The target is a HicB-like antitoxin of toxin-antitoxin system domain-containing protein from Candidatus Curtissbacteria.

Target sequence: MKFVSDQYTFRVIFESDEGGYHAYVPVLVGCHTWGKTLEEVRENIREAIKSHVGSLIKDGQKVPAEIGFEGLEIFSANELQSPRA

Starting minibinder sequence: NYRIILEVLEERPKSRREFFELLKARGYPHSLVSPNPRIGFLYERYVHGEASEEEVEELIRLLREQ

All structures and outcomes described here are computed predictions that have not been verified by measurement.

## Mutant 1: G40S and E44A

Both edits fall in the binder's third helix. Gly40 only grazes target Val29, while Glu44 rests against target Val29 and His32 and hydrogen-bonds to His32 and the Gly30 backbone.

The mutant ranks far lower than the start, which remains the working design. No reliable binding pose emerges. Alanine cannot make glutamate's side-chain hydrogen bonds, and serine may crowd a tight spot, so either could be responsible.

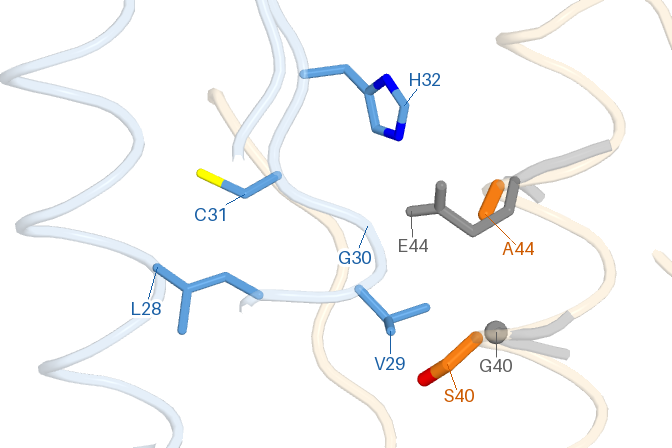
G40S and E44A beside target Val29, Gly30 and His32, with old side chains gray, new ones orange and target residues blue. Each close-up shows one of several predicted models, with close polar atoms joined by dashes; some don't hold up in repeat predictions, and the text doesn't count them.

## Mutant 2: F20Y and H30Y

Binder Phe20, in the second helix, lies against target His32, Thr33 and Trp34. Binder His30, in the following loop, hydrogen-bonds to target Thr33 and pairs backbones with His32.

This pair is expected to reduce affinity greatly. Tyr20 adds target His22, and Tyr30 reaches target Asn44, Glu47 and Ala48 but loses the backbone pairing. The added contacts may not repay that loss or the cost of burying a hydroxyl.

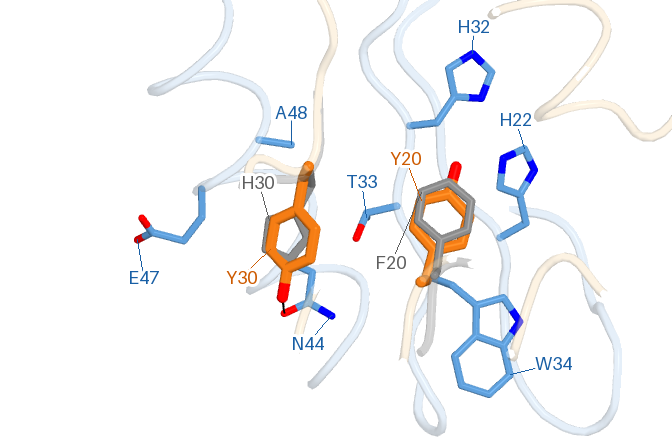
F20Y and H30Y with target His22, His32, Thr33, Trp34 and Asn44.

## Mutant 3: V33P and V47A

Val33, in the binder's loop, touches target His52 and Ser55. Val47, in its third helix, meets target His22 and His32.

The mutant is predicted to bind more weakly. Pro33 keeps the same partners, while Ala47 retains only His32. Proline may strain the loop, or alanine may bury too little nonpolar surface.

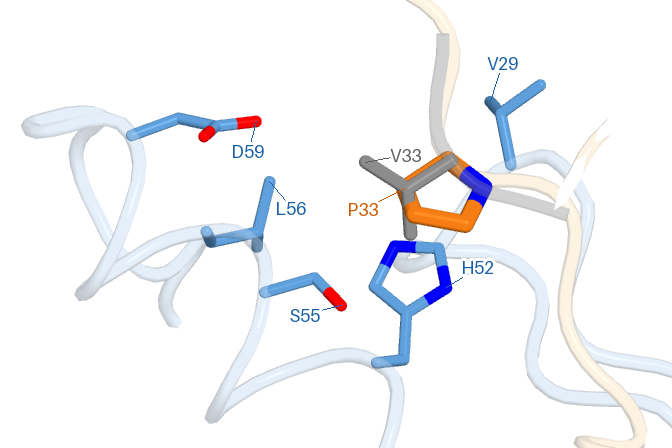
V33P near target His52, Ser55 and Leu56.

## Mutant 4: R16P and H48S

Binder Arg16 forms a salt bridge with target Asp17 and leans on His22 and Trp34. Binder His48 sits against target Tyr24 and His32.

Together, the edits are predicted to be strongly deleterious, and the binder's placement becomes uncertain. Proline removes the charge and may distort the second helix, while serine is probably too small to replace histidine's ring.

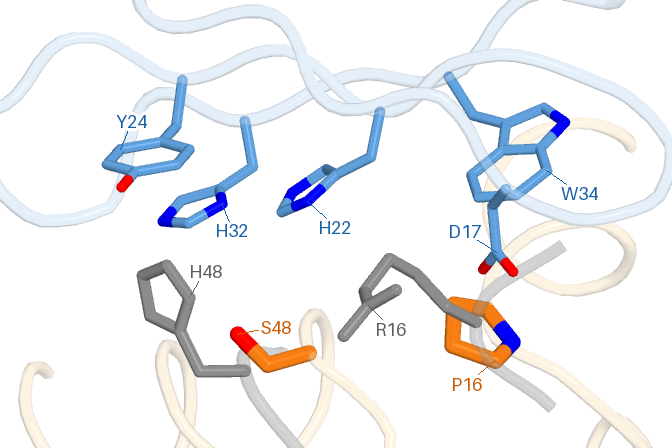
R16P and H48S with target Asp17, His22, Tyr24, His32 and Trp34.

## Mutant 5: H30F and E44T

These edits replace binder His30, which hydrogen-bonds to target His32 and Thr33, and binder Glu44, which bonds to target Gly30 and His32.

The result is expected to be a weaker binder. Phe30 contacts target Ala48 instead, and Thr44 only skims glutamate's former partners. Lost hydrogen bonds at either site are a plausible cause.

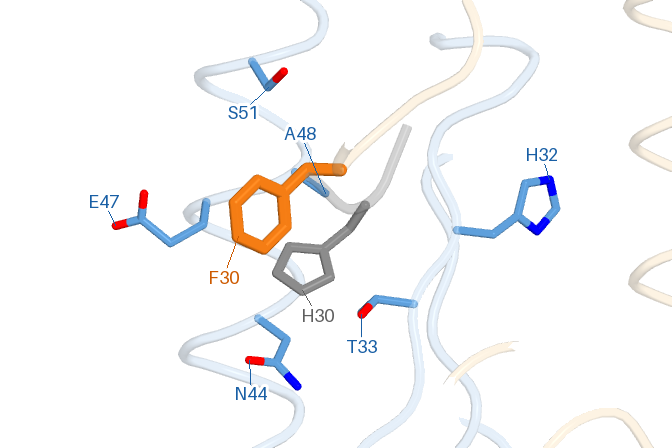
H30F among target His32, Thr33 and Ala48.

## Mutant 6: F20Y

This edit adds just a hydroxyl to binder Phe20, the ring covering target His32, Thr33 and Trp34.

It ranks far lower, with no dependable pose. The site probably lacks room or a hydrogen-bond partner for the hydroxyl. F20Y could therefore account for mutant 2's result by itself.

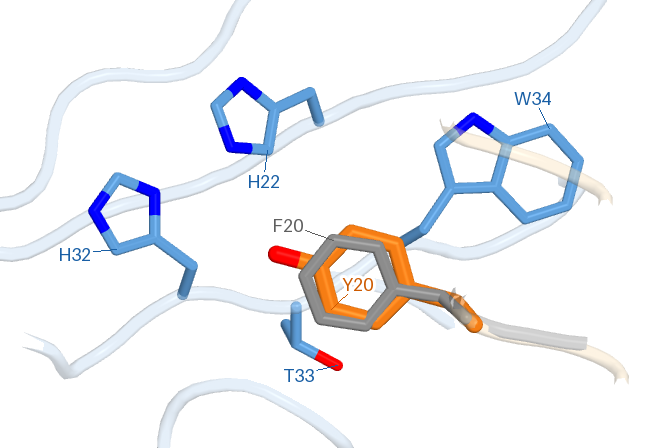
F20Y against target His22, His32, Thr33 and Trp34.

## Mutant 7: K24H

Lys24, in the binder's second helix, makes a salt bridge with target Glu40.

Histidine here is expected to enhance affinity, and K24H joins the working design. The salt bridge disappears, and His24 only brushes target Thr33, Trp34 and Asn44. These contacts do not explain the gain, though exposed salt bridges often contribute little.

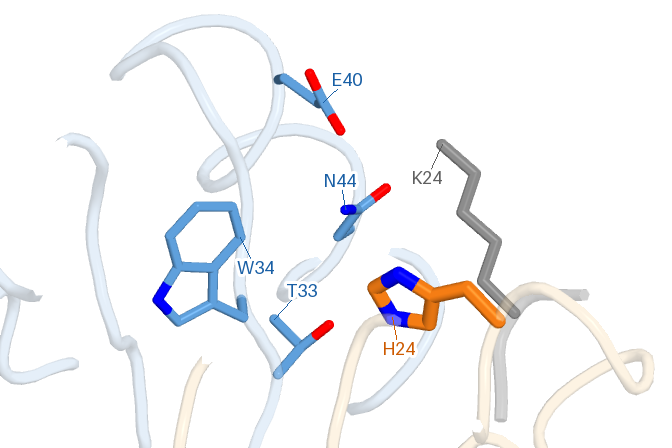
K24H with target Thr33, Trp34, Glu40 and Asn44.

## Mutant 8: V47T

Binder Val47 presents a nonpolar surface to target His22 and His32. Threonine has nearly the same shape, with a hydroxyl replacing a methyl.

The mutant is predicted to bind much more weakly. Thr47 gains a hydrogen bond to His32 and loses contact with His22. The new bond may not compensate for stripping water from the hydroxyl.

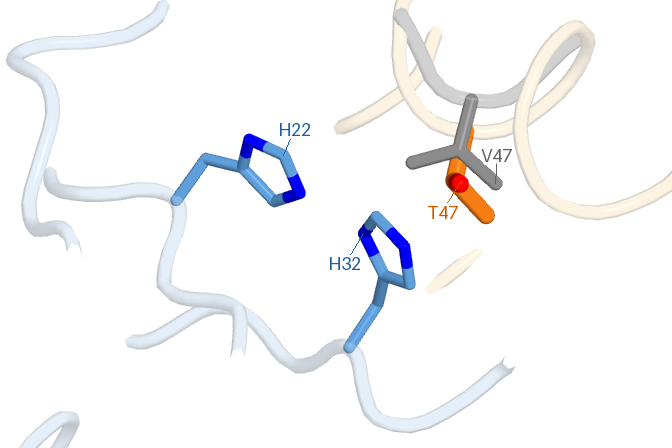
V47T beside target His22 and His32.

## Mutant 9: R17L and Y43H

Binder Arg17 hydrogen-bonds to target Glu18 and lies along Trp34, while binder Tyr43 covers target Gly30.

A large drop in affinity is predicted, and no convincing complex forms. Leucine lacks arginine's hydrogen-bonding tip and histidine offers a smaller ring, but their effects cannot be separated.

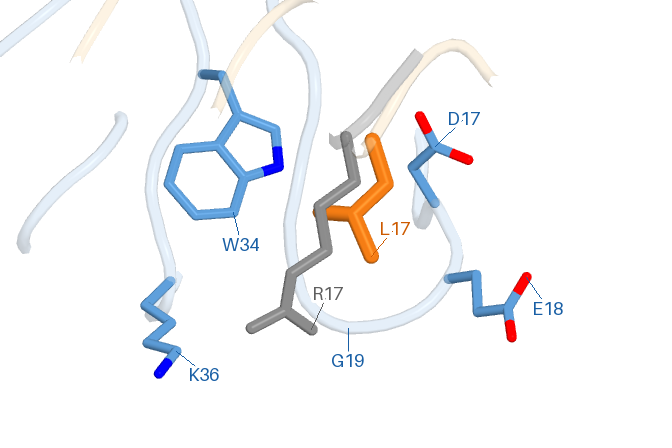
R17L near target Glu18, Trp34 and Lys36.

## Mutant 10: F20R and E44D

Binder Phe20 and Glu44 both contact target His32, with Phe20 extending over Thr33 and Trp34, and Glu44 toward Val29 and Gly30.

This mutant ranks far below the working design and has no well-defined pose. Arginine may bury a charge where a neutral ring sat, and aspartate has less reach than glutamate.

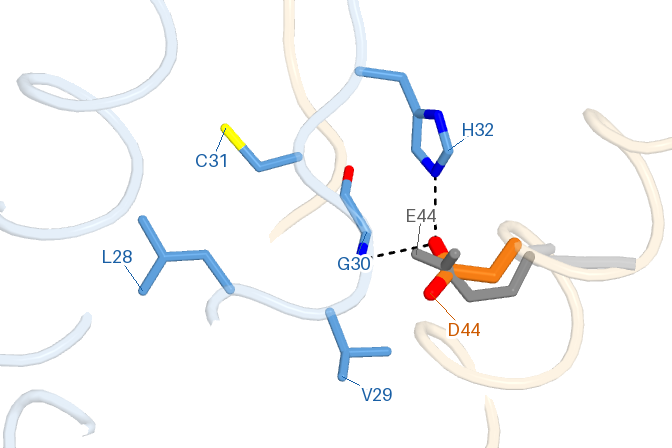
E44D with target Val29, Gly30 and His32.

## Mutant 11: F20M and E44I

The same binder positions now receive nonpolar side chains, replacing Phe20's ring over target His32 to Trp34 and Glu44's hydrogen bonds to target Gly30 and His32.

The combination is expected to be a much weaker binder, and its pose is unresolved. Hydrophobicity alone seems insufficient: methionine has no flat aromatic face, and isoleucine's side chain cannot hydrogen-bond.

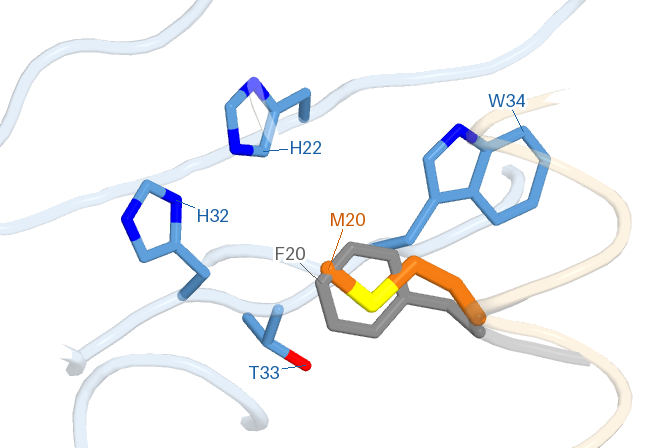
F20M, laid onto the earlier design's pose, with target His22, His32, Thr33 and Trp34.

## Mutant 12: E44D

Binder Glu44 is shortened by one carbon at the site where it presses against target Val29 and His32 and bonds to Gly30 and His32.

The edit is predicted to be deleterious. Asp44 preserves the hydrogen bonds but loses the packing, suggesting that glutamate's length matters. The drop is smaller than in mutant 10, which implies that F20R added to the harm there.

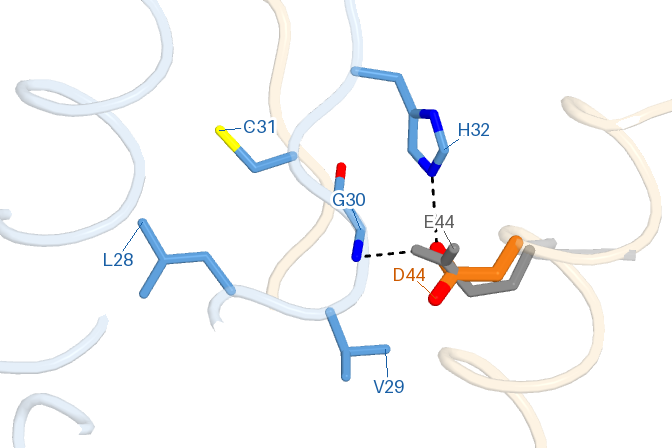
E44D alongside target Leu28 through His32.

## Mutant 13: H24V

Binder His24 makes only light contact with target Thr33, Trp34 and Asn44.

With valine there, the design ranks lower. Val24 has no lasting contact with the target, so histidine's reach or polarity may be useful. Valine's branched side chain is also less suited to a helix.

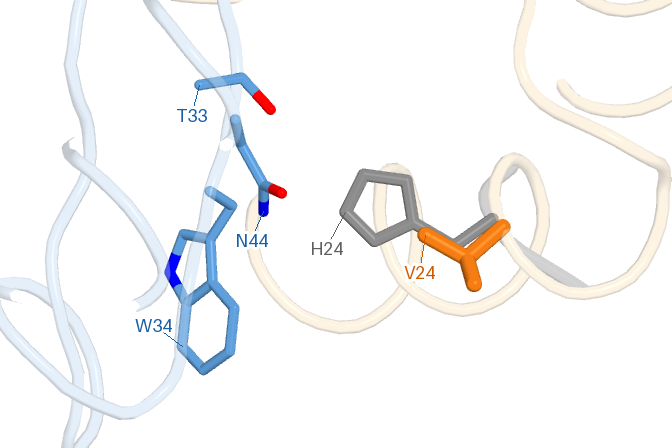
H24V near target Thr33, Trp34 and Asn44.

## Mutant 14: R16T and V33P

Binder Arg16 pairs with target Asp17, touches His22 and bonds through its backbone to Glu18. Binder Val33 rests on target His52 and Ser55.

These edits are expected to reduce affinity sharply, leaving no trustworthy pose. V33P came with a smaller drop in mutant 3, which casts suspicion on the lost salt bridge, although neither mutant isolates an edit.

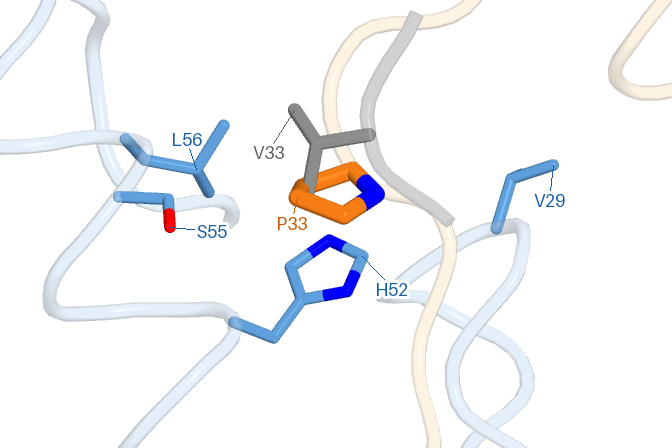
V33P with target Val29, His52, Ser55 and Leu56.

## Mutant 15: V47M

Binder Val47, which contacts target His22 and His32, becomes the longer, more flexible methionine.

The mutant is predicted to bind more tightly, and V47M is carried forward with K24H. Met47 lies against His32 alone, so additional partners do not explain the gain. Given the alanine and threonine results, a larger nonpolar side chain may simply fit that ring better.

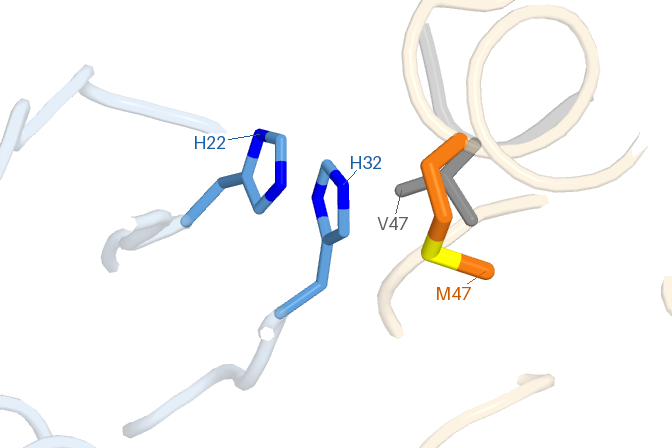
V47M beside target His22 and His32.

## Mutant 16: S15N and S31T

Both serines sit in binder loops. Ser15 now just grazes target Glu18, while Ser31 touches target Cys31 and hydrogen-bonds to His52.

The pair is predicted to be beneficial and enters the working design. Asn15 settles against Glu18, and Thr31 keeps serine's contacts while adding target Ala48. Nearby, binder Pro29 gains target Glu47 and Ala48, and binder Val33 gains target Leu56, though binder His30 loses target Ser51. Threonine's extra methyl may help seat the loop on the target helix, but either edit could drive the improvement.

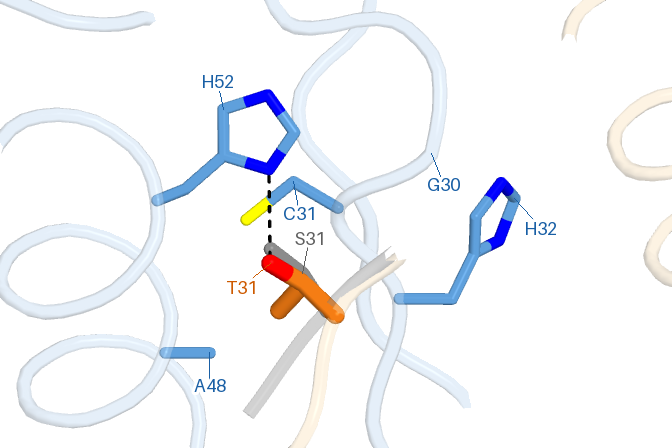
S31T among target Cys31, Ala48 and His52.

## What this target wants

The best design carries S15N, K24H, S31T and V47M. It ranks far higher than the start, and its interface is predicted with confidence.

Final sequence: NYRIILEVLEERPKNRREFFELLHARGYPHTLVSPNPRIGFLYERYMHGEASEEEVEELIRLLREQ

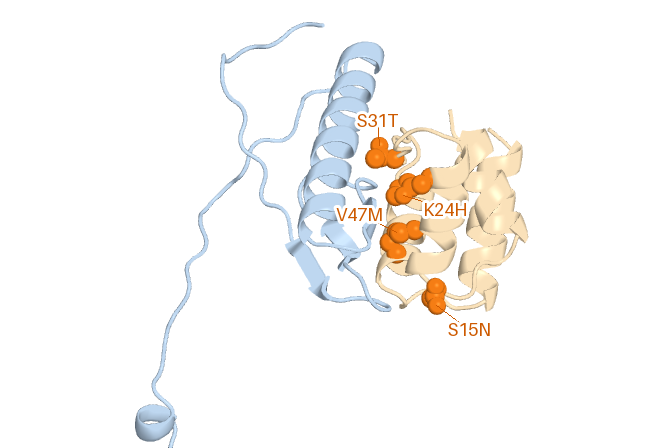
The final complex, with the target pale blue, the binder pale orange and side chains that differ from the start as orange spheres.

The predictions favor a binder that closely covers the target strand from His32 to Trp34 and the loop before it. That calls for phenylalanine at binder position 20, a full-length glutamate at 44 to pack and hydrogen-bond, and a sizeable nonpolar side chain such as methionine at 47. Histidine is preferred at 24, where it hydrogen-bonds to target Thr33 in the final model.

The surrounding positions were edited only in pairs, so their preferences are less certain. The favored design keeps Arg16 and Arg17, with Asn15 beside them, facing the target's acidic Asp17 and Glu18. The rings of binder Tyr43 and His48 meet target His32, while binder Thr31 and Val33 offer compact side chains to the target helix around His52.

The predictions argue against adding a hydroxyl at 20 or 47, shortening Glu44, placing valine at 24 and, more tentatively, removing the arginines or putting proline at 33. At the center of this interface, an extra hydrogen bond appears to be no substitute for a good nonpolar fit.